User: An asparagine just past the end of a helix marks this site on a Pseudomonas thiaminase-2/PQQC domain-containing protein. How does my antibody Fv meet it?

Target: MPSKAFIKGFRHELANRAFAFLAVGRMAERLDGDARGLFWKTYLDLEVFNGPRYEAAARRWGLGVTPGIASRLKAWAVSSVPKACHGLLLKVVYRETLKYLEWLKDLRRQGPADARAFLDYMVHQEEVQIEMMRIALSGRYSEITGSADDFFLKYNGRVLLFNDGEPCTFD

Starting Fv: VH: EVQLVESGAEVKKPGSSVKVSCKASGYSLRSTFNHWVRQAPGQGLEWMGGIVVREDKTYYAQKFQGRVTITADESTSTAYMELSSLRSEDTAVYYCAREFYRYYRQQVVWGQGTTVTVSS VL: QSALTQPASVSGSLGQSVTISCTGTSSNVGGGYIVSWYQQHPGKAPNLMIYESTRASGVSNRFSGSKSGNTASLTISGLQAEDEADYYCSSGTSINHLVFGGGTKLTVL

Co-folded model of the target and the binder:
Amino acid sequence: MPSKAFIKGFRHELANRAFAFLAVGRMAERLDGDARGLFWKTYLDLEVFNGPRYEAAARRWGLGVTPGIASRLKAWAVSSVPKACHGLLLKVVYRETLKYLEWLKDLRRQGPADARAFLDYMVHQEEVQIEMMRIALSGRYSEITGSADDFFLKYNGRVLLFNDGEPCTFD
Amino acid sequence: EVQLVESGAEVKKPGSSVKVSCKASGYSLRSTFNHWVRQAPGQGLEWMGGIVVREDKTYYAQKFQGRVTITADESTSTAYMELSSLRSEDTAVYYCAREFYRYYRQQVVWGQGTTVTVSS
Amino acid sequence: QSALTQPASVSGSLGQSVTISCTGTSSNVGGGYIVSWYQQHPGKAPNLMIYESTRASGVSNRFSGSKSGNTASLTISGLQAEDEADYYCSSGTSINHLVFGGGTKLTVL
Repeated sequence: MPSKAFIKGFRHELANRAFAFLAVGRMAERLDGDARGLFWKTYLDLEVFNGPRYEAAARRWGLGVTPGIASRLKAWAVSSVPKACHGLLLKVVYRETLKYLEWLKDLRRQGPADARAFLDYMVHQEEVQIEMMRIALSGRYSEITGSADDFFLKYNGRVLLFNDGEPCTFD
Repeated sequence: EVQLVESGAEVKKPGSSVKVSCKASGYSLRSTFNHWVRQAPGQGLEWMGGIVVREDKTYYAQKFQGRVTITADESTSTAYMELSSLRSEDTAVYYCAREFYRYYRQQVVWGQGTTVTVSS
Repeated sequence: QSALTQPASVSGSLGQSVTISCTGTSSNVGGGYIVSWYQQHPGKAPNLMIYESTRASGVSNRFSGSKSGNTASLTISGLQAEDEADYYCSSGTSINHLVFGGGTKLTVL
């Protein structure tokens, strides 16, 4: 059983995944047909891909994945930013995601040894988000899917990422 | 959308080799896992192996290890499967299938199948 | 013998439901690997119907998949004549390795 500190931190990560799914889903809908929409559609693909893997982890540690009211309100607020402010939104999200990545690496370090493969997944999916944001901020929207595709191939075919002696090694 | 076109039917003698091709359109071969699956007459599907083109890594079912070679050519979006030391039991339809994740779902697209007949 | 056990045949009447089982081991179906379901009509290539519990694009909501322990199940409700086909499960066994079940012929009465 993981430490109480890890469980508290992982509960926060679960809330963040739920927030991201809702916010990104609404942004993808709002920007459908827009070149900038490719970023949000790809990000939504990522969060849908994350779903079963995070659910497996949550189940393993007796946690729920249902978003709370605060997460729903935050998702609505972030996904309601006017389209004209998209560039500013993306810059803010990028900066906050860089900070969150460092927090997530620390959470991984606190995690149980038998979950190393999942914890590496947890950090890697955030790194993919950052790479997509970097590409989007450079204006090269057609290049966004490459990093996501590599990630999907790396973790394809396996939902349960816990170490009974076998990490996911799709490199 | 993605379409896979396989090479034409072949008749081979025992002991020889066959090389089946599978050409993709509409999606990058680089971002897919390319499977080869065969089906003997009246029998079920049998996974033979596959290739992750981007990493140039191949994977083979133990049964076929040593007899099957799977390759890909990104410039022509074509994957290949070569089966050597053919026997009559290798008579089957050979399918390529390409697996990728897009539009919130896993996608698996199949070629039309290539009939290989091994007879003396 | 196939590594994954499916019944050789199942049948059901129009409008009814059927369930096709796929039983493996803790090293495949029960090992955290994706189980998929494919439909194959005579003379045609297979089509992906279910990936774990998610329907493939364009697949009717009459099709659903589930997994418990070493057994995966495909359920088809509201049977229609076009559902008559062969059905195969597949499971991962190790990184990027798969096996198929022996197949189940569905007959719609």

Expert: All structures and binding outcomes here are computed, not measured in a laboratory. Numbering is sequential along each chain, with HC and LC marking the antibody's heavy and light chains.

That asparagine, target Asn156, hydrogen-bonds with HC Glu99, HC Gln106 and LC Tyr51. The HC CDR3 loop also lies against the helices bearing target Asp45 and Asp149, while LC CDR1 follows the target loop at Gly157.

User: The first step pairs HC E55K with HC R102Q. What happens?

Expert: HC Glu55 has no stable contact, while HC Arg102 forms a salt bridge with target Asp149. Predicted binding is reduced, so the start remains the parent sequence. HC Lys55 only grazes target Asp150, and HC Gln102 finds no lasting partner. The lost bridge is a plausible cause, though either edit could contribute.

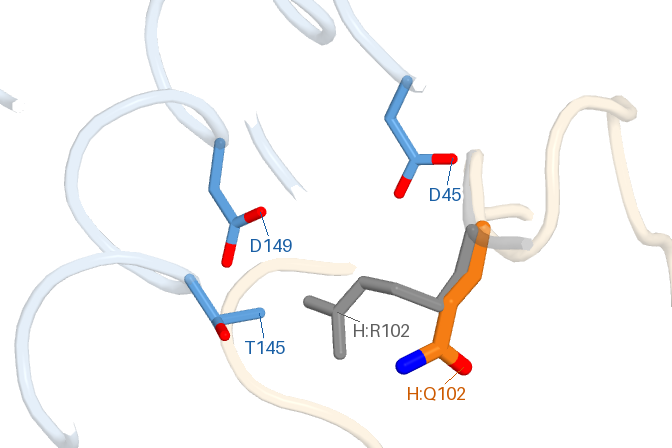
HC R102Q near target Asp45, Thr145 and Asp149, with the old side chain gray, the new one orange and target residues blue. Each close-up shows one of several predicted models, with close polar atoms joined by dashes; the text counts only contacts that most of the models share.

User: What about HC F33I with LC N28D?

Expert: HC Phe33 brushes target Leu153, and LC Asn28 has no settled contact. The modelled interaction gets stronger, and both edits enter the parent sequence. HC Ile33 packs against target Leu153, as do HC Arg54 and Tyr101 in a shifted pose, while LC Asp28 stays unengaged. Better packing around that leucine may explain the gain, but neither edit is tested alone.

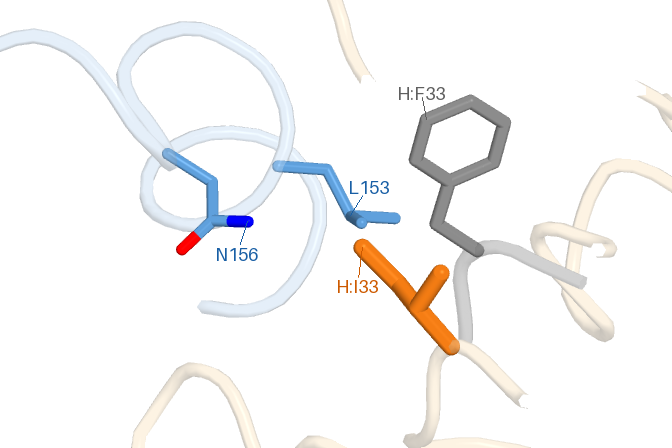
HC F33I beside target Leu153 and Asn156.

User: And HC R54K with LC G92Y?

Expert: HC Arg54 now bridges to target Asp149 and Asp150 and leans on Leu153; LC Gly92 has no regular partner. This pair is expected to help and is carried forward. The pose moves, with HC Lys54 keeping the bridge to target Asp150. LC Tyr92 hydrogen-bonds to target Asn156 and rests on Gly157, perhaps filling space that glycine leaves empty, although the credit cannot be divided.

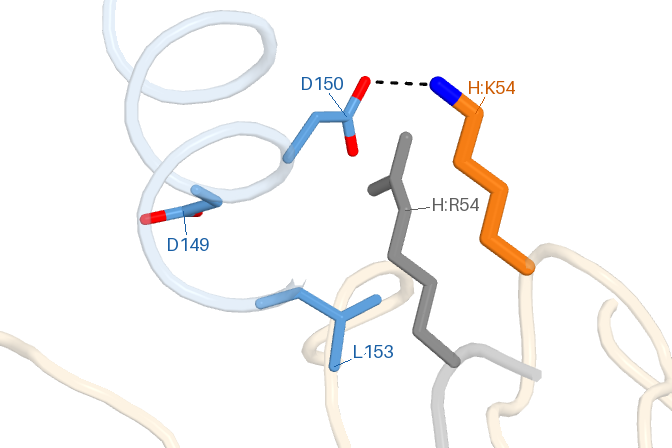
HC R54K with target Asp149, Asp150 and Leu153.

User: How do HC S31W and HC K54Y fare together?

Expert: HC Ser31 sits against target Asp149 and hydrogen-bonds to Asp150, which also pairs with HC Lys54. The variant is far inferior by the score and is dropped. No reliable pose emerges, so its contacts are unknown. Bulky aromatics probably make poor substitutes for a small hydroxyl and a positive charge at this acidic patch.

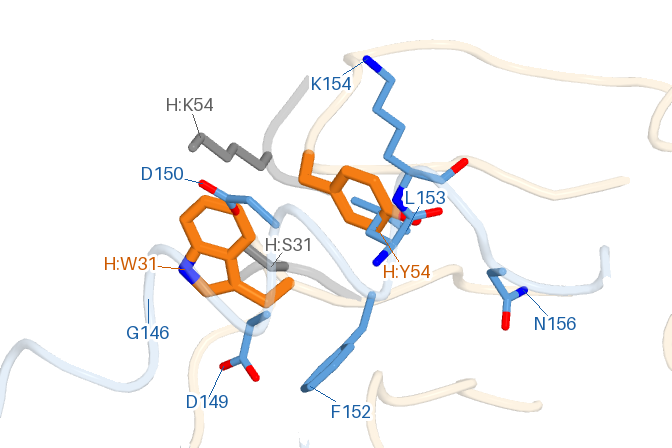
HC S31W and K54Y, laid onto the earlier pose, near target Asp149, Asp150 and Leu153.

User: What does HC I33L do alone?

Expert: HC Ile33 packs against target Leu153 and Asn156. Predicted binding is improved, and leucine joins the parent sequence. It touches both residues only lightly, but LC Tyr33 now meets target Gly157 and LC Asn96 hydrogen-bonds to target Asn156. Moving the side chain's branch away from the backbone may let these neighbours settle.

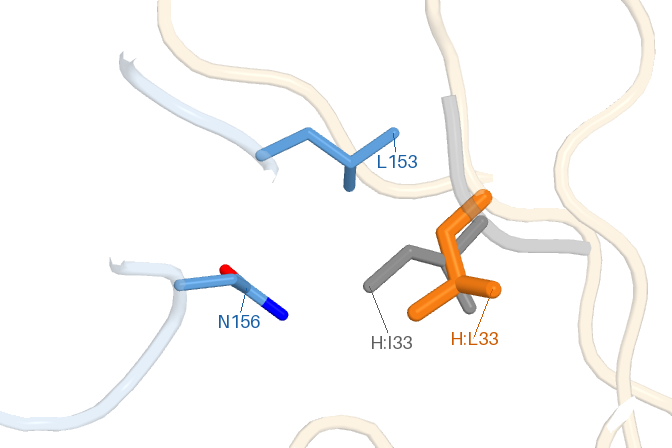
HC I33L next to target Leu153 and Asn156.

User: What about the framework edit LC Y51R?

Expert: In the parent sequence, LC Tyr51 just skims target Asn156 and Gly157. The edit is expected to hurt and is left behind. LC Arg51 retains a faint contact with target Asn156. The contacts do not explain the loss, though an unpaired charge at the interface could be costly.

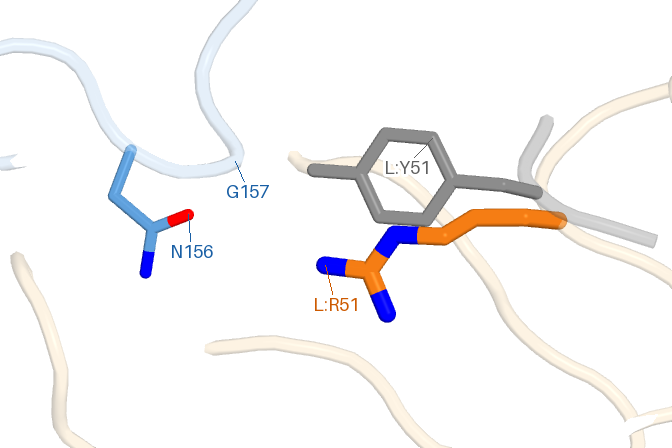
LC Y51R near target Asn156 and Gly157.

User: And HC L33W?

Expert: HC Leu33 lightly touches target Leu153 and Asn156. With tryptophan the modelled interaction gets weaker, so leucine stays. HC Trp33 lies against target Arg158 in a shifted pose. Despite some new contacts, the hydrogen bonds from HC Glu99 to target Asn156 and from LC Gly32 to target Val159 disappear. The large ring seems to disturb the fit along this loop.

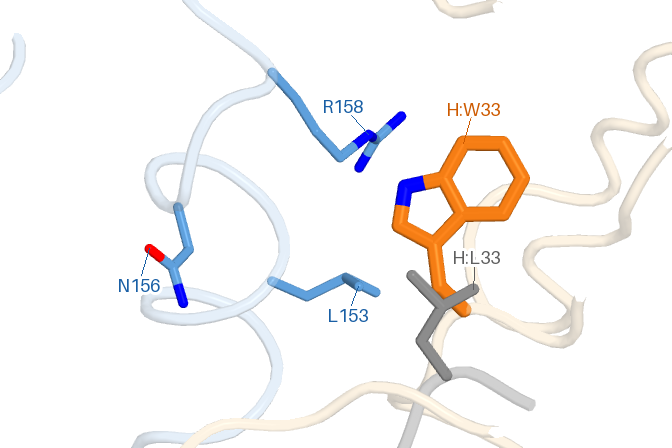
HC L33W with target Leu153, Asn156 and Arg158.

User: What follows from HC Y104T?

Expert: HC Tyr104 covers target Leu44, Asp45 and Val48, and its backbone hydrogen-bonds to that aspartate. The variant is expected to be a stronger binder and becomes the parent sequence. HC Thr104 keeps the backbone bond and the packing against target Leu44 and Val48. A compact side chain apparently suffices for this hydrophobic patch, and may crowd the aspartate less.

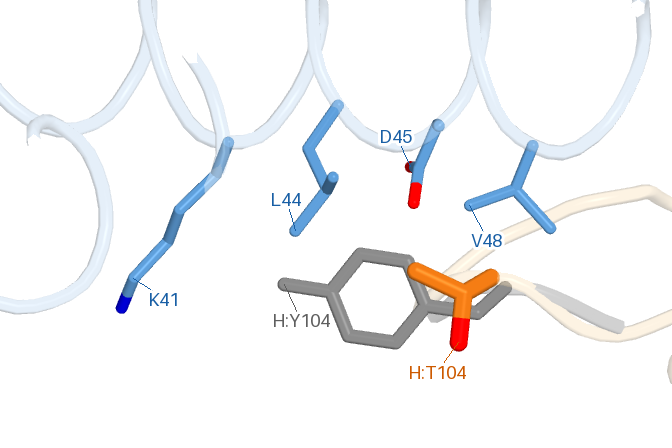
HC Y104T against target Lys41, Leu44, Asp45 and Val48.

User: How does LC I34S compare?

Expert: LC Ile34 rests on target Gly157, and their backbones share a hydrogen bond. Predicted binding is essentially unchanged, so isoleucine is retained. LC Ser34 preserves both interactions, although HC Glu99 and LC Asn96 lose their bonds to target Asn156. This position probably works mostly through its backbone.

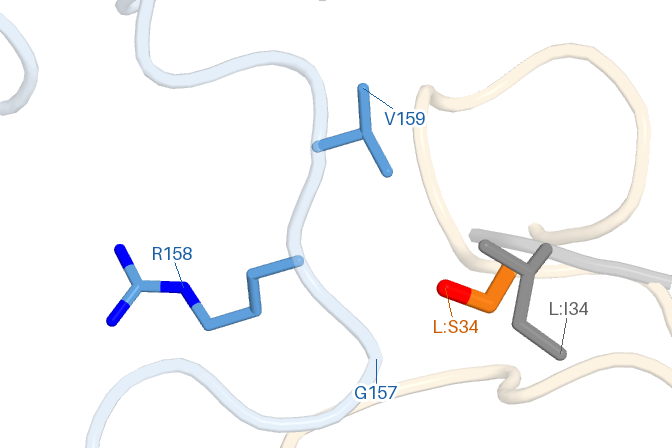
LC I34S alongside target Gly157, Arg158 and Val159.

User: Suppose a step combines LC G31F and LC N96S?

Expert: LC Gly31 has no persistent contact, whereas LC Asn96 hydrogen-bonds to target Asn156. The combination is inferior by the score and is not kept. LC Phe31 reaches target Asp164, and LC Ser96 merely grazes target Arg158. As the pose shifts, HC Glu99 also lets go of target Asn156, and LC Gly32 of target Val159. These losses may outweigh the new contacts, with either edit responsible.

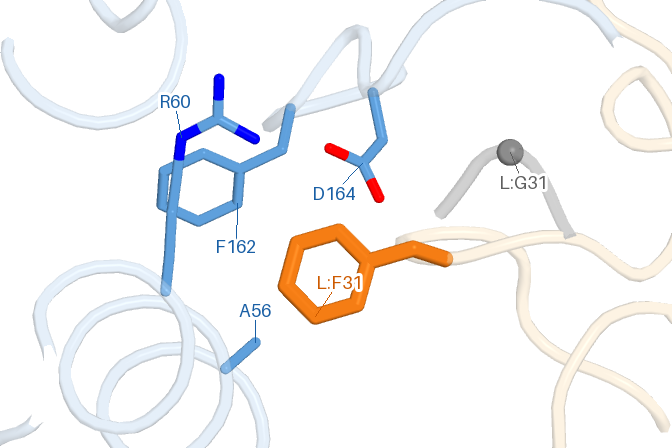
LC G31F, with the old binder laid onto the new pose, near target Ala56, Arg60, Phe162 and Asp164.

User: What about HC R102T plus LC Y92T?

Expert: HC Arg102 lies on target Thr145 and bridges to Asp149, while LC Tyr92 engages target Asn156 and Gly157. Predicted binding is sharply reduced, and the parent sequence stands. The variant cannot be placed with confidence. Threonine is presumably too short to replace either residue, but this step cannot separate the effects.

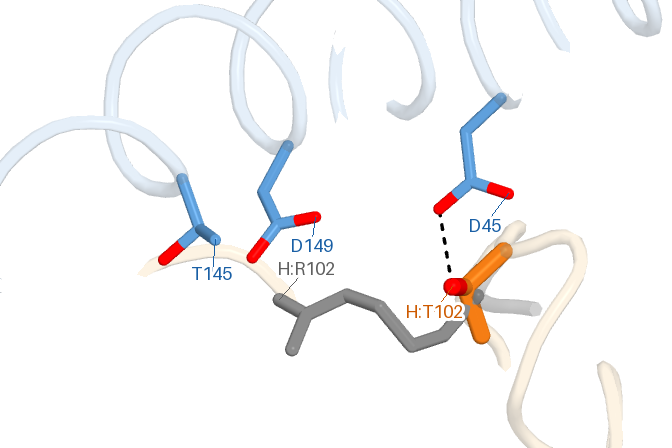
HC R102T with target Asp45, Thr145 and Asp149.

User: And HC R102N by itself?

Expert: This again replaces the arginine that contacts target Thr145 and Asp149. The modelled interaction gets much weaker, so the edit is discarded. HC Asn102 settles against target Asp45 instead, the pose shifts, and hydrogen bonds from HC Ser31 to target Asp150 and from HC Tyr101 to target Phe49 are lost. The salt bridge may help hold the surrounding interface in register.

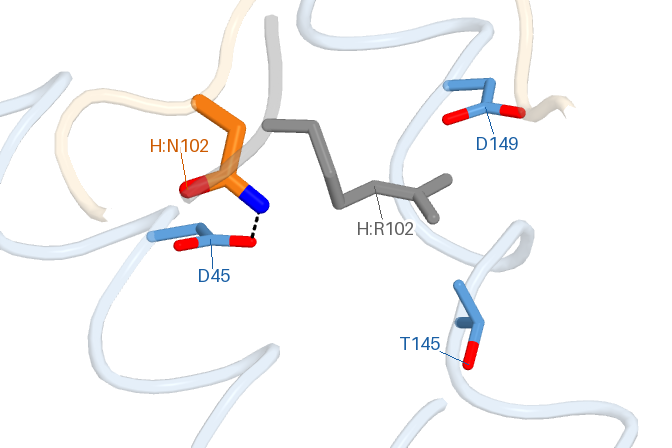
HC R102N among target Asp45, Thr145 and Asp149.

User: What does HC R102H give?

Expert: The same packing against target Thr145 and bridge to Asp149 are involved. Histidine is expected to hurt badly, and arginine remains. HC His102 does hydrogen-bond to target Asp149 and the Thr145 backbone, but HC Ser31, Tyr101 and Gln106 lose hydrogen bonds. A shorter, mostly neutral side chain apparently cannot match arginine's reach and charge, even with the same partners.

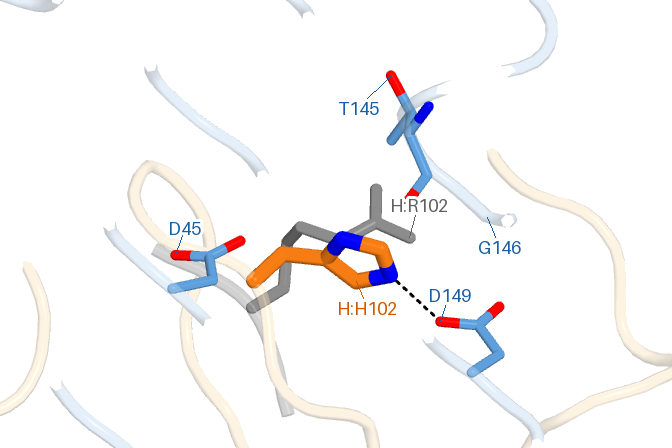
HC R102H near target Asp45, Thr145, Gly146 and Asp149.

User: How about HC E55R?

Expert: HC Glu55 sits close to target Asp150, another negative charge. The variant is expected to be a far weaker binder, so glutamate stays. HC Arg55 forms a salt bridge with target Asp150, but the pose changes: HC Lys54 switches to target Asp149, and HC Ser31 loses its bond to target Asp150. The arginine seems to compete for an aspartate that already has partners.

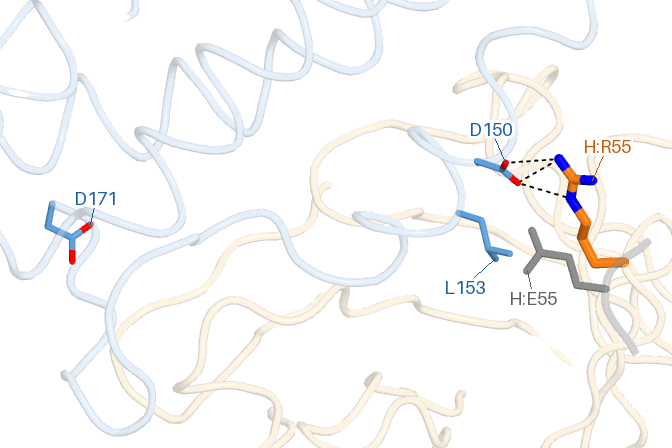
HC E55R with target Asp150, Leu153 and Asp171.

User: What happens with HC Y101P and LC Y92L?

Expert: HC Tyr101 nestles against target Asp45, Phe49 and Phe152 and hydrogen-bonds to the Phe49 backbone. LC Tyr92 bonds to target Asn156 and covers Gly157. By the score the pair is greatly inferior, and both tyrosines stay. HC Pro101 contacts target Phe152, Leu153 and Asn156, while LC Leu92 hardly reaches that asparagine. The shifted pose loses the HC Arg102 bridge to target Asp149. Missing hydroxyls and proline's backbone constraint could all contribute.

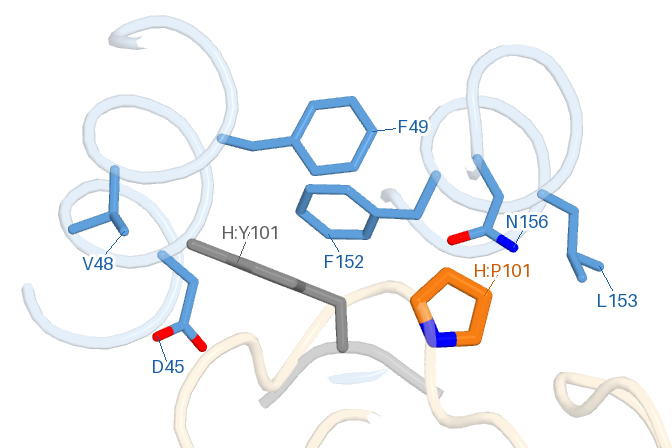
HC Y101P amid target Asp45, Phe49, Phe152, Leu153 and Asn156.

User: And LC Y51N?

Expert: LC Tyr51 makes only glancing contact with target Asn156 and Gly157. The modelled interaction is about as strong as before, and the parent sequence is kept. LC Asn51 has no consistent contact. The ring therefore looks dispensable, suggesting that the earlier penalty here comes from arginine's own charge or length.

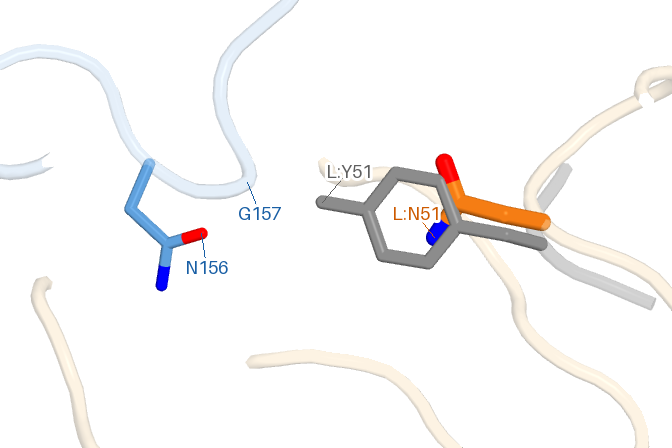
LC Y51N beside target Asn156 and Gly157.

User: What does HC Y101V do?

Expert: HC Tyr101 spans target Asp45, Phe49 and Phe152, with its hydrogen bond to the Phe49 backbone. Predicted binding is greatly reduced, so the edit is not adopted. HC Val101 packs only against target Phe152 and Leu153, the pose shifts, and the HC Tyr103 backbone releases target Asp45. Like proline, valine probably lacks the length and hydroxyl needed to engage both helices.

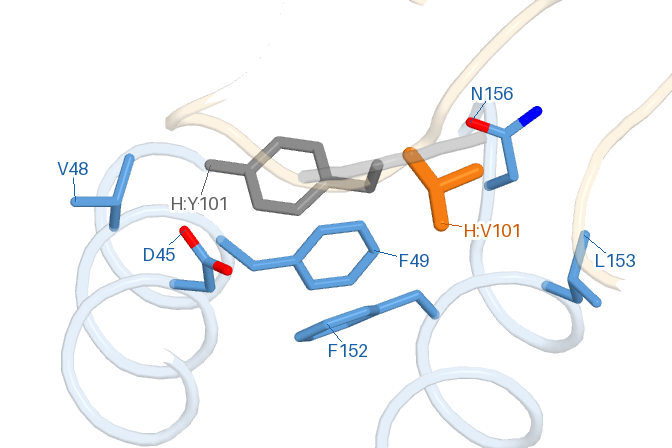
HC Y101V with target Asp45, Phe49, Phe152 and Leu153.

User: Which design is best overall?

Expert: It carries HC F33L, R54K and Y104T with LC N28D and G92Y. It is far superior to the start by the score, and its interface is predicted with confidence.

Its sequence: VH: EVQLVESGAEVKKPGSSVKVSCKASGYSLRSTLNHWVRQAPGQGLEWMGGIVVKEDKTYYAQKFQGRVTITADESTSTAYMELSSLRSEDTAVYYCAREFYRYTRQQVVWGQGTTVTVSS VL: QSALTQPASVSGSLGQSVTISCTGTSSDVGGGYIVSWYQQHPGKAPNLMIYESTRASGVSNRFSGSKSGNTASLTISGLQAEDEADYYCSSYTSINHLVFGGGTKLTVL

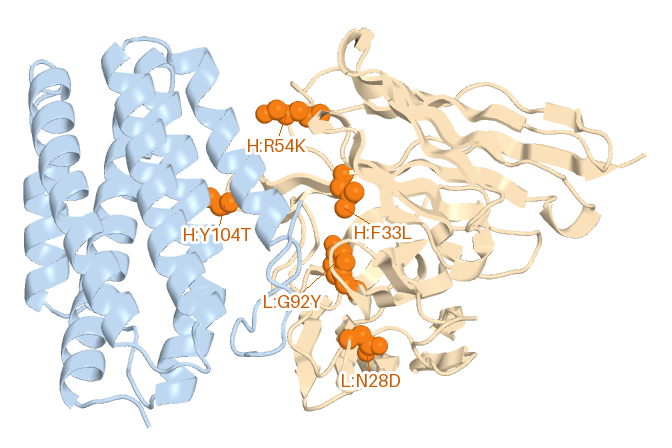
The whole final complex, with the target pale blue, the binder pale orange and side chains that differ from the start as orange spheres.

User: So what does this target want from a binder?

Expert: On the helices, the predictions favor tyrosine at HC 101, reaching target Phe49 and Phe152, and arginine at HC 102, paired with target Asp149. They prefer compact threonine to tyrosine at HC 104, against target Leu44 and Val48, and medium-sized, aliphatic leucine at HC 33, near target Leu153. Small, polar HC Ser31 and positive HC Lys54 appear to suit target Asp150, though the evidence comes from paired edits.

Along the loop, the favored design surrounds target Asn156 with hydrogen-bonding side chains: HC Glu99, HC Gln106, LC Tyr92 and LC Asn96. The backbones of LC Gly32 and Ile34 hold target Val159 and Gly157.

The predictions argue against shortening HC Tyr101 or Arg102, placing tryptophan at HC 33, putting aromatics at both HC 31 and 54, or adding arginine at LC 51 or HC 55. They tend to favor a new contact only when it leaves the main anchors in place.